# Side-chain chemistry at a minibinder interface with a 5'-nucleotidase

A protein surface that mixes strands and helices poses two chemical problems at once: backbone groups need hydrogen-bond partners, while nonpolar side chains need cover from water without stranding the charges beside them. The site considered here is such a surface, on a 5'-nucleotidase from Rotaria, and its partner is a 75-residue minibinder. All structures and binding outcomes described below come from computation, not measurement.

Target sequence: MSDSFKLVICITSTALFDCSESHNIWKQKGLEAYQKYQRDHVTEPLKPGVGFRLVQSLLNLNHSAGKELVDVVLMSRNDSVAGKQVRNSISHYNLGITRMSFTSGTDVTRYLQAWGCDLFLTTEEEQVRTVLSANAPTMFKGIAAALVCNISAEKVDLQSDGSL

Starting binder: ETVGLKGFQFDEEGNLVRIILIRFDPDTKEVTVDENPEEEKEKYKDEIKEYKDRYKDNEFTIYILLFILEQLKKQ

This is the structural model for those sequences.
């Protein structure tokens, strides 16, 4: 067997970065406001998302080993112009991610097979269910998926705060 | 800050039958695996079905995740 085994991990931009600000603009003010927001903030780095530290650890694995054990592919529904903030954020954090898919609105799961994805990481539960469903389309065969979330070291006490 | 990786397993009829939660601490590299943790069962209580073959399949997702996370632990 070859020693050049490489695992392809596809991660969504919303898992890698905190995209809540631009998402809220879209929901509250619509597409035109969102596009203006994107143009006005293209050079402002996105804040780390729930999967940021995991991705750093994975990429450091390659660095420590001196070879590519994992390949990280960023998946985003933005087009390449609107996705410039994502690219600038990757550069800002010196993440070293060079393979990116900007689907211009199309569900990123449609492209997982083409990227040779072994593991898909997302913050969208429905995408995980789609890939893992019992009757999933054959394009998802052999693709693992997981929902990335932040787990607090201390749990919120639901009895003491009904507004959770 | 611990990263959660949540996987799902469905039966042939599409019913949710198992939830796997893997926890990864990026500082210590510690990994834990919980099958059907109580909090997740409560969250999905309206759709989760009776567990019939808990030892029948190891989900491909669990295998891949554990392989990756074990490599991180070795560094």
């Amino acid at each position: 067997m070859s020693d050049s085994f490489k695992l392809v991990i596809c991660i969504t931009s919303t898992a890698l970065f905190d995209c809540s600000e631009s998402h809220n603009i879209w929901k509250q003010k619509g597409l035109e406001a969102y596009q203006k927001y994107q143009r006005d903030h293209v050079t402002e780095p996105l804040k780390p998302g729930v999967g940021f530290r995991l991705v750093q650890s994975l990429l450091n694995l390659n660095h420590s080993a001196g070879k590519e054990l994992v390949d990280v592919v960023l998946m985003s529904r933005n087009d390449s112009v609107a996705g410039k903030q994502v690219r600038n954020s990757i550069s800002h954090y010196n993440l070293g991610i060079t393979r990116m898919s900007f689907t211009s609105g199309t569900d990123v799961t449609r492209y997982l097979q083409a990227w040779g994805c072994d593991l898909f990481l997302t913050t969208e539960e429905e995408q995980v269910r789609t890939v893992l469903s019992a009757n999933a389309p054959t394009m998802f065969k052999g693709i693992a998926a997981a929902l990335v979330c932040n787990i607090s070291a201390e749990k919120v006490d639901l009895q003491s705060d009904g507004s959770l | 800050e611990t990263v959660g990786l949540k996987g799902f397993q469905f039966d042939e009829e599409g019913n949710l039958v198992r939830i796997i939660l893997i926890r990864f601490d990026p500082d210590t590299k510690e990994v834990t695996v919980d099958e059907n943790p109580e909090e997740e069962k409560e969250k999905y209580k309206d759709e989760i079905k009776e567990y019939k073959d808990r030892y029948k399949d190891n989900e491909f997702t669990i295998y891949i995740l554990l392989f990756i996370l074990e490599q991180l632990k070795k560094q």

In the starting model, the binder's first strand pairs with the target's backbone at L147, C149 and I151. Its first helix reaches target E125 and R129, and its second lies across a nonpolar surface that includes target L7, L61 and L119. Each variant is made from, and compared with, the best design so far.

## 1. F10L and E12S

Binder F10, in the first strand, rests against target L132 and S133, while loop residue E12 grazes target A134. Introducing F10L and E12S decreases the predicted affinity, and the starting design stays. Leucine retains L132 but loses S133, and serine still only brushes A134. Reduced coverage may contribute, although the two replacements are not separated here.

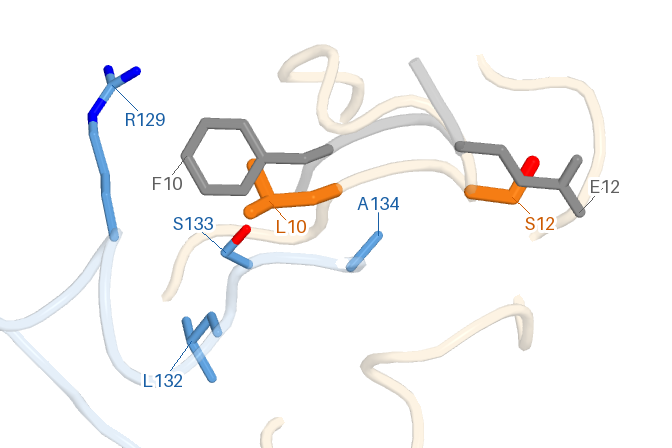
F10L and E12S beside target L132, S133 and A134, with old side chains in gray, new ones in orange and target residues in blue. In every panel, a dashed line is a polar contact in that particular model; some don't hold up in repeat predictions, and the text doesn't count them.

## 2. K6E and L16G

Binder K6 pairs through its backbone with target L147 and also lies against its side chain; loop residue L16 just reaches target R129. K6E with L16G is predicted to make binding much worse, and the pair is dropped. The glutamate keeps the backbone bond, but its side chain meets C149 instead. G16 has no stable contact, and the first helix loses its links to target E125 and R129. The charge reversal or a looser loop could have unsettled that helix.

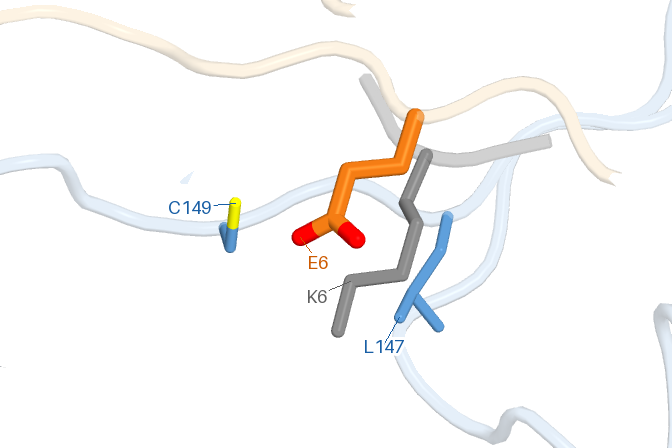
K6E beside target L147 and C149.

## 3. L5K, F10L and D11E

In the binder, L5 sits against target L54 and V148, F10 covers target L132 and S133, and D11 skims target A134. L5K, F10L and D11E leave a much weaker predicted binder and are discarded. No reliable bound arrangement emerges, so new contacts cannot be assigned. The lysine is the main suspect, since placing a charge between nonpolar side chains strips it of water without compensation.

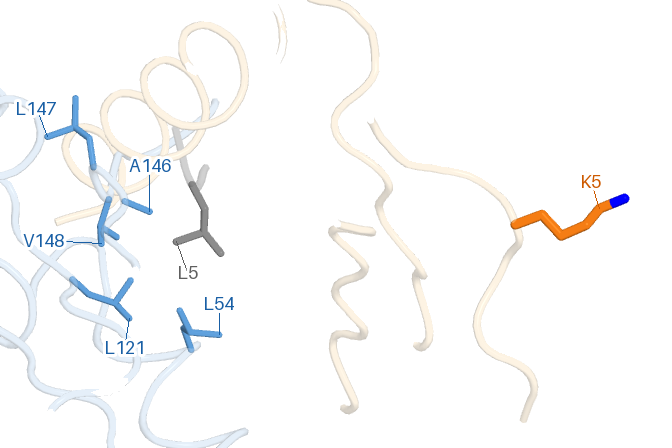
L5K near target L54 and V148, with the variant laid onto the earlier design's pose.

## 4. G7F and I64E

Binder G7, in the first strand, makes no lasting target contact, whereas I64, in the second helix, lies against target L7, L119 and A144. Predicted affinity after G7F and I64E is improved, and this becomes the best design so far.

The new phenylalanine covers target L119 and A146, and the glutamate contacts target F5. Nearby, binder N58 gains target A144 and T61 gains target L119, while F60 loses contacts and T61 gives up a backbone hydrogen bond. Plausibly the ring fills space that glycine left empty and takes over part of the isoleucine's role, though neither replacement is tested alone.

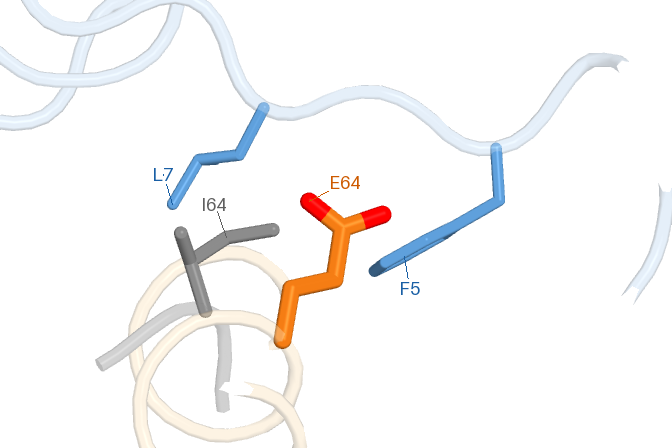
I64E beside target F5 and L7, with the old binder laid onto the new pose.

## 5. T2I and F10L

Binder T2 meets target I151 through both backbone and side chain, and F10 now rests on target L132 alone. In the T2I/F10L variant, predicted recognition of the target is about equal to that of the best design so far, which is retained. Both new residues preserve the old contacts. Leucine thus seems adequate at position 10 here, so the first variant's decline may reflect E12S or the earlier background.

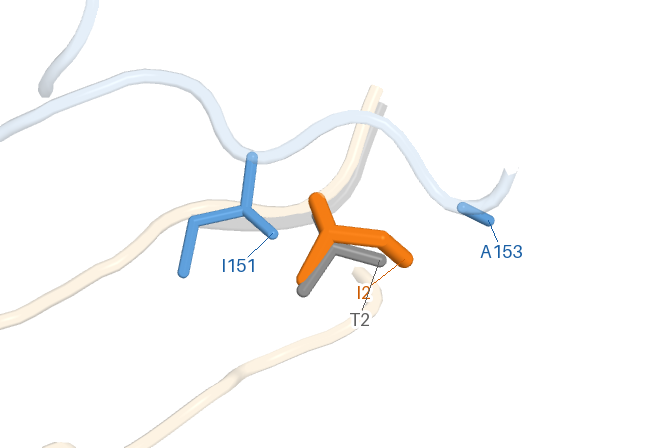
T2I beside target I151 and A153.

## 6. F7Y, E47A and L69D

Binder F7 covers target L119 and A146, E47 forms a salt bridge with target R129, and L69 lightly touches target L54 and L58. Introducing F7Y, E47A and L69D sharply decreases the predicted affinity, and none is kept. The model finds no dependable placement for the binder. Each replacement has a possible cost: a hydroxyl on a nonpolar patch, a deleted ion pair, and a carboxylate near leucines.

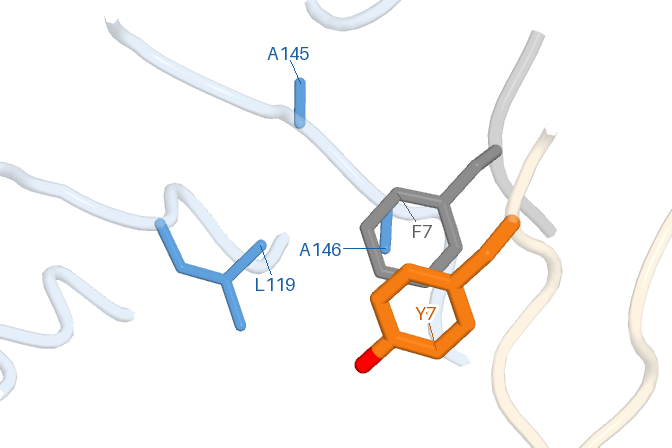
F7Y near target L119, A145 and A146.

## 7. D27W, L65K and Q75R

Binder loop residue D27 pairs with the charge of target R53, L65 in the second helix contacts target L7, and terminal Q75 touches target L61 and hydrogen-bonds to S64. D27W, L65K and Q75R are predicted to make binding far worse and are rejected. The lysine forms a salt bridge with target D118, but the tryptophan only grazes R53 and the arginine finds no steady partner. One new ion pair apparently cannot repay the loss of another along with several nonpolar contacts.

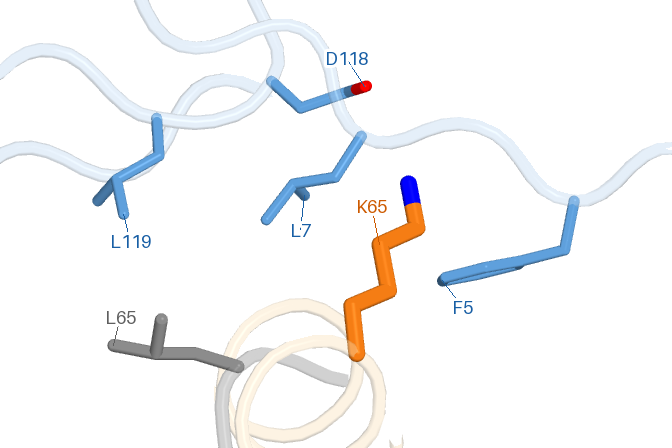
L65K among target F5, L7, D118 and L119.

## 8. T2F and T61I

Binder T2 pairs with target I151, and T61, in the second helix, lies against target L119 and A144. T2F and T61I leave an about equally good predicted binder, so the best design so far stands. The phenylalanine keeps I151 and adds target A153; the isoleucine keeps A144 and exchanges L119 for target L7 and D118. Both positions seem to accept larger nonpolar groups without clear benefit.

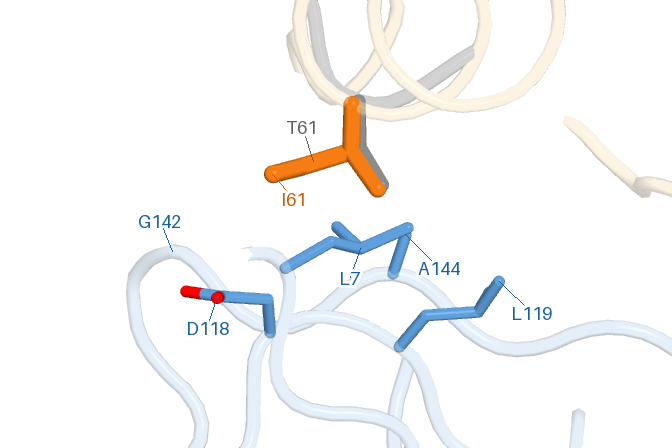
T61I among target L7, D118, L119 and A144.

## 9. T2I, Y51Q and Y55L

Binder T2 again starts against target I151, while loop residues Y51 and Y55 have no persistent contact with the target. Predicted affinity after T2I, Y51Q and Y55L is improved, and all three are carried forward. The isoleucine keeps the threonine's contacts, and neither new loop residue engages the target, so the contacts do not explain the gain. Since T2I brought no gain alongside F10L, an effect on the binder's own loop is possible.

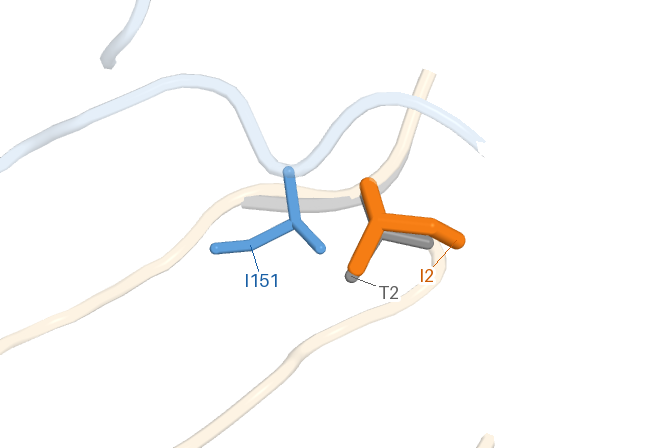
T2I against target I151.

## 10. F8T and Q75H

Binder F8 extends from the first strand onto target E125 and V128, and Q75 contacts target L61 and S64. In the F8T/Q75H variant, predicted recognition is much poorer than in the best design so far, which stays. Threonine loses both of the ring's partners and only skims target L132. Histidine keeps L61 and gains target A65 but lacks the hydrogen bond to S64. Probably threonine is too short to span the gap to the target helix.

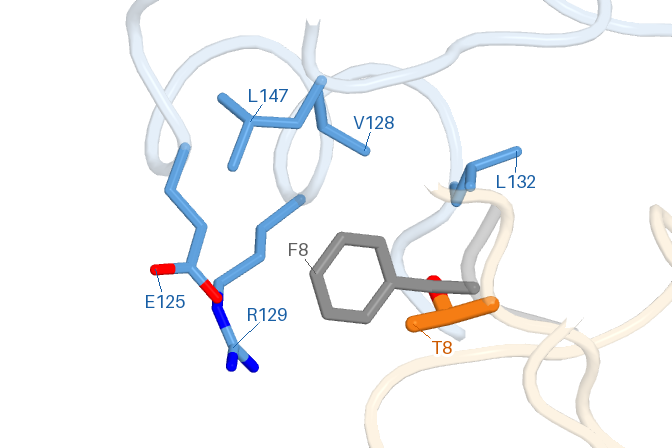
F8T near target E125, V128 and L132.

## 11. K6P, E47I and N58S

Binder K6 bonds to the backbone of target L147 and lies against L147 and C149; E47 pairs with target R129, and N58 touches target A144. Introducing K6P, E47I and N58S greatly decreases the predicted affinity, and the set is abandoned. Serine retains A144, but the backbone bond and salt bridge disappear, the binder shifts, and F8 and Y44 lose target E125. Proline lacks an amide hydrogen and suits strand pairing poorly, which likely compounds the loss of the ion pair.

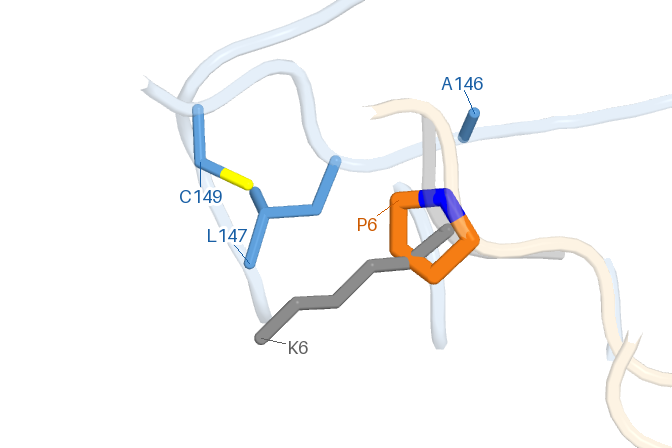
K6P beside target A146, L147 and C149.

## 12. L5R, R23L and F24I

Binder L5 contacts target L54 and V148, while in the second strand R23 lies along target I151 and F24 covers target L54 and S57. L5R, R23L and F24I are predicted to make binding much worse and are not adopted. No trustworthy complex is obtained. As with L5K, a positive charge is directed at a nonpolar patch, which strengthens the suspicion against it, though the second-strand changes may also contribute.

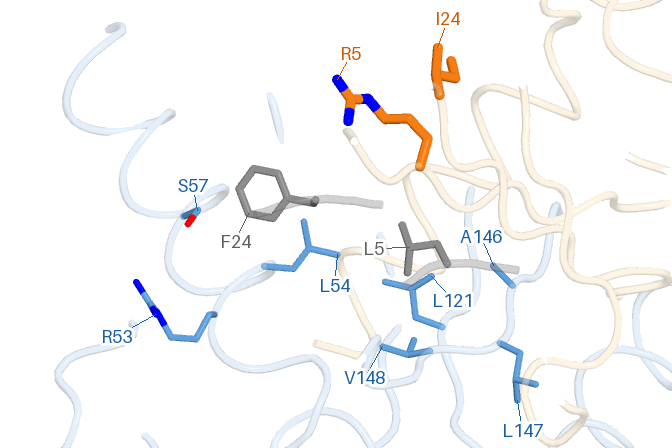
L5R and F24I near target L54, S57 and V148, with the variant laid onto the earlier design's pose.

## 13. E1T, R23V and P26Q

Binder E1 hydrogen-bonds to target N150, R23 contacts target I151, and loop residue P26 rests against target R53. E1T, R23V and P26Q leave a weaker predicted binder and are set aside. The glutamine adds hydrogen bonds to target R53 and L54, but threonine loses N150 and valine scarcely reaches I151. Binder V3 and F24 also lose contacts. The new polar bonds appear insufficient to offset the reduced coverage.

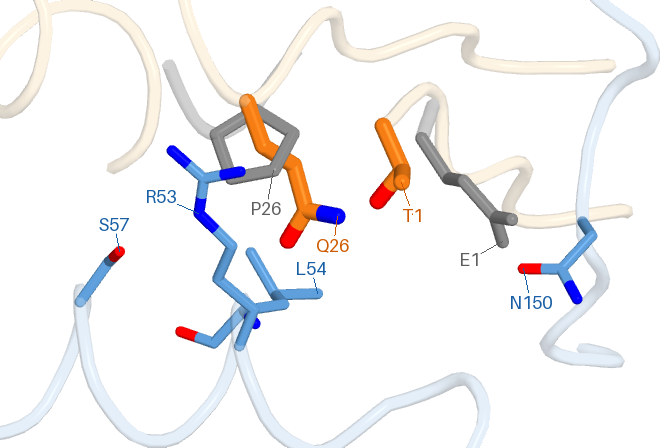
P26Q and E1T near target R53, L54 and N150.

## 14. F7L and F8Y

Binder F7 covers target L119 and A146, and F8 covers target E125 and V128. Predicted affinity after F7L and F8Y is reduced, so both phenylalanines remain. Tyrosine preserves the contacts at position 8, but leucine reaches only A146, and binder E64 now lies near the like charge of target D118. Incomplete filling at position 7 is a reasonable explanation, although a cost from the tyrosine hydroxyl cannot be excluded.

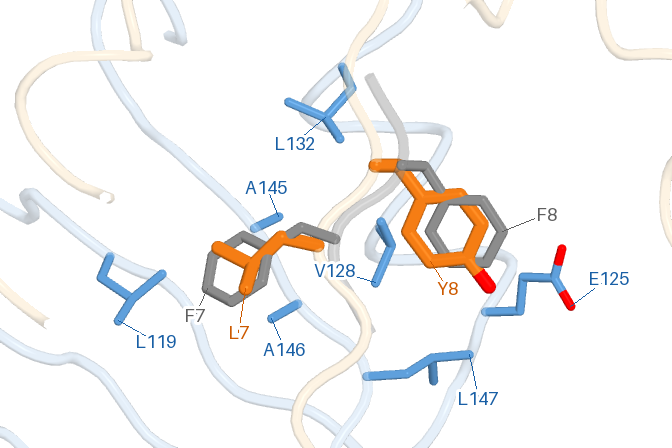
F8Y and F7L near target L119, E125, V128 and A146.

## 15. F8D and L65W

Binder F8 lies on target E125 and V128, and L65 on target L7. In the F8D/L65W variant, predicted recognition is far poorer than in the best design so far, and neither replacement is kept. Tryptophan reaches widely, to target L7, I9, L54, L58 and L119, whereas aspartate merely brushes target L132. The result echoes the F8T variant and suggests that losing the ring is costly, especially with an acid introduced near E125. The tryptophan might also crowd the interface.

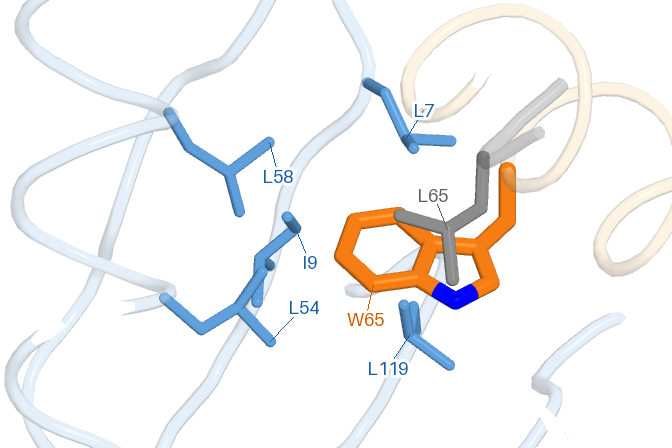
L65W among target L7, I9, L54, L58 and L119.

## 16. L5I, K29Y and Q51N

Binder L5 contacts target L54 and V148, K29 in the third strand grazes target S57, and Q51 has no regular target partner. Introducing L5I, K29Y and Q51N leaves the predicted affinity essentially unchanged, and the best design so far is retained. Isoleucine keeps L54 but loses V148, while the other two remain peripheral. Set against the lysine and arginine variants, this suggests that nonpolar character matters more than exact shape at position 5.

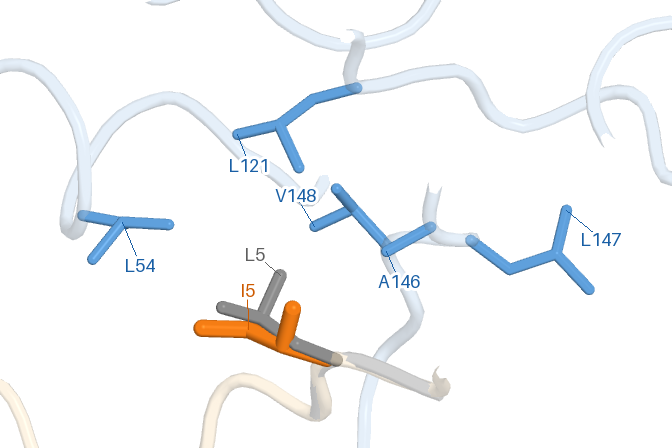
L5I near target L54 and V148.

## 17. F10Q, K29G and T61I

Binder F10 rests on target L132, K29 skims target S57, and T61 meets target L119 and A144. F10Q, K29G and T61I are predicted to make binding worse and are dropped. Glutamine still touches L132 and bonds to its backbone, glycine loses S57, and binder K56 loses a hydrogen bond to the backbone of target S133. The isoleucine again meets target L7, D118 and A144. Because it was tolerated earlier, the polar residue at 10 or a strand loosened by glycine seems more likely responsible.

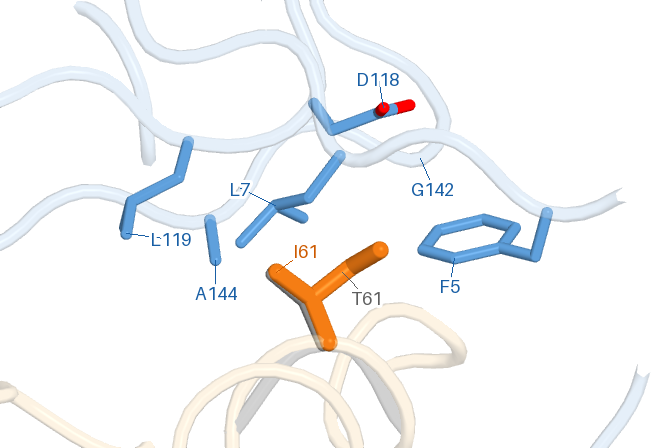
T61I near target L7, D118, L119 and A144.

## 18. Y44T and L72F

Binder Y44, in the first helix, lies against and hydrogen-bonds to target E125, while L72, in the second, contacts target S57 and L61. Y44T and L72F leave a weaker predicted binder and are not carried forward. Phenylalanine adds target L58, but threonine no longer reaches the target, and the salt bridge between binder E47 and target R129 is lost too. The tyrosine may therefore help position its whole helix.

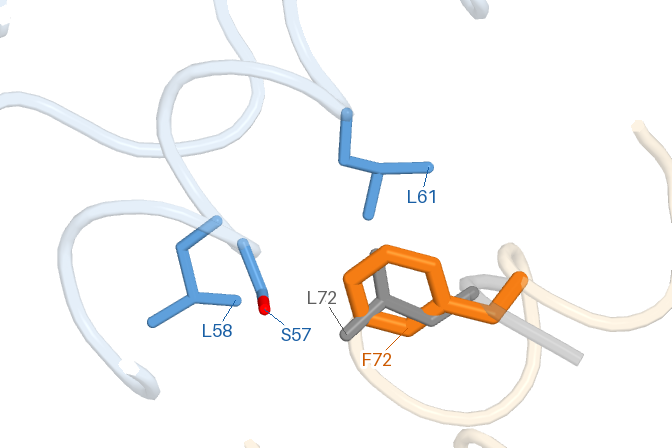
L72F beside target S57, L58 and L61.

## 19. K6F, Q9I and E64I

Binder K6 engages target L147 and C149, Q9 has no stable target contact, and E64 touches target F5. Predicted affinity after K6F, Q9I and E64I is reduced, and the best design so far stands. The phenylalanine keeps the backbone bond but shifts its side-chain contacts to target C149 and I151. I9 remains unengaged, I64 adds target L7, and binder F8 loses target V128. As with K6E and K6P, close side-chain contact with L147 is lost, which may matter more than the added nonpolar surface.

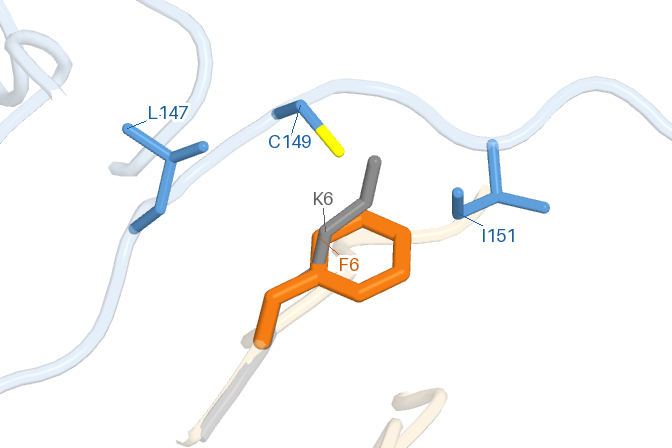
K6F beside target L147, C149 and I151.

## The resulting design and what the target wants

The best design overall is variant 9, which carries T2I, G7F, Y51Q, Y55L and I64E. It is predicted to bind far better than the starting design, with a confidently modelled interface.

Final binder: EIVGLKFFQFDEEGNLVRIILIRFDPDTKEVTVDENPEEEKEKYKDEIKEQKDRLKDNEFTIYELLFILEQLKKQ

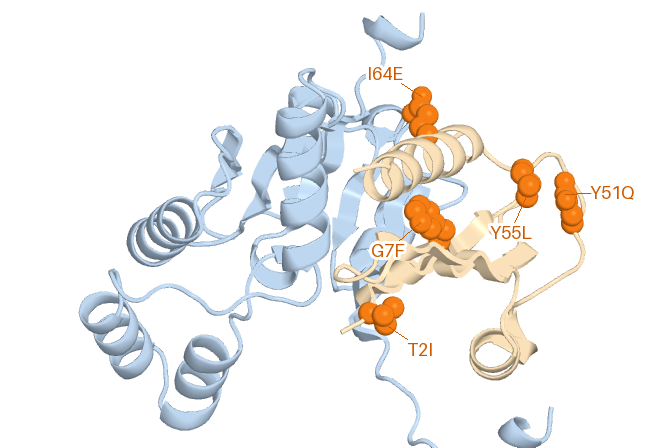
The whole final complex, with the target in pale blue, the binder in pale orange and side chains that differ from the start as orange spheres.

Because replacements always come in groups, preferences at single positions remain inferences. The predictions favor an intact first strand, with binder positions 2, 4 and 6 pairing with target I151, C149 and L147. Along it they favor leucine or isoleucine at 5 against target L54, lysine at 6 along target L147, phenylalanine at 7 over target L119 and A146, and an aromatic ring at 8, with phenylalanine the best supported, over target E125 and V128. Position 10 accepts phenylalanine or leucine in one background, and position 2 tolerates several sizes.

Around this strand, the predictions favor keeping binder Y44 on target E125 and the salt bridges from binder E47 and D27 to target R129 and R53. In the second helix, the best model has leucines at 65 and 72 against target L7 and L61, and glutamate at 64 alongside the added F7.

They disfavor positive charge at binder position 5, proline or glutamate at 6, small polar residues at 8, and lysine or tryptophan at 65. Extra nonpolar bulk or a new polar bond brings no predicted gain when established contacts are surrendered for it.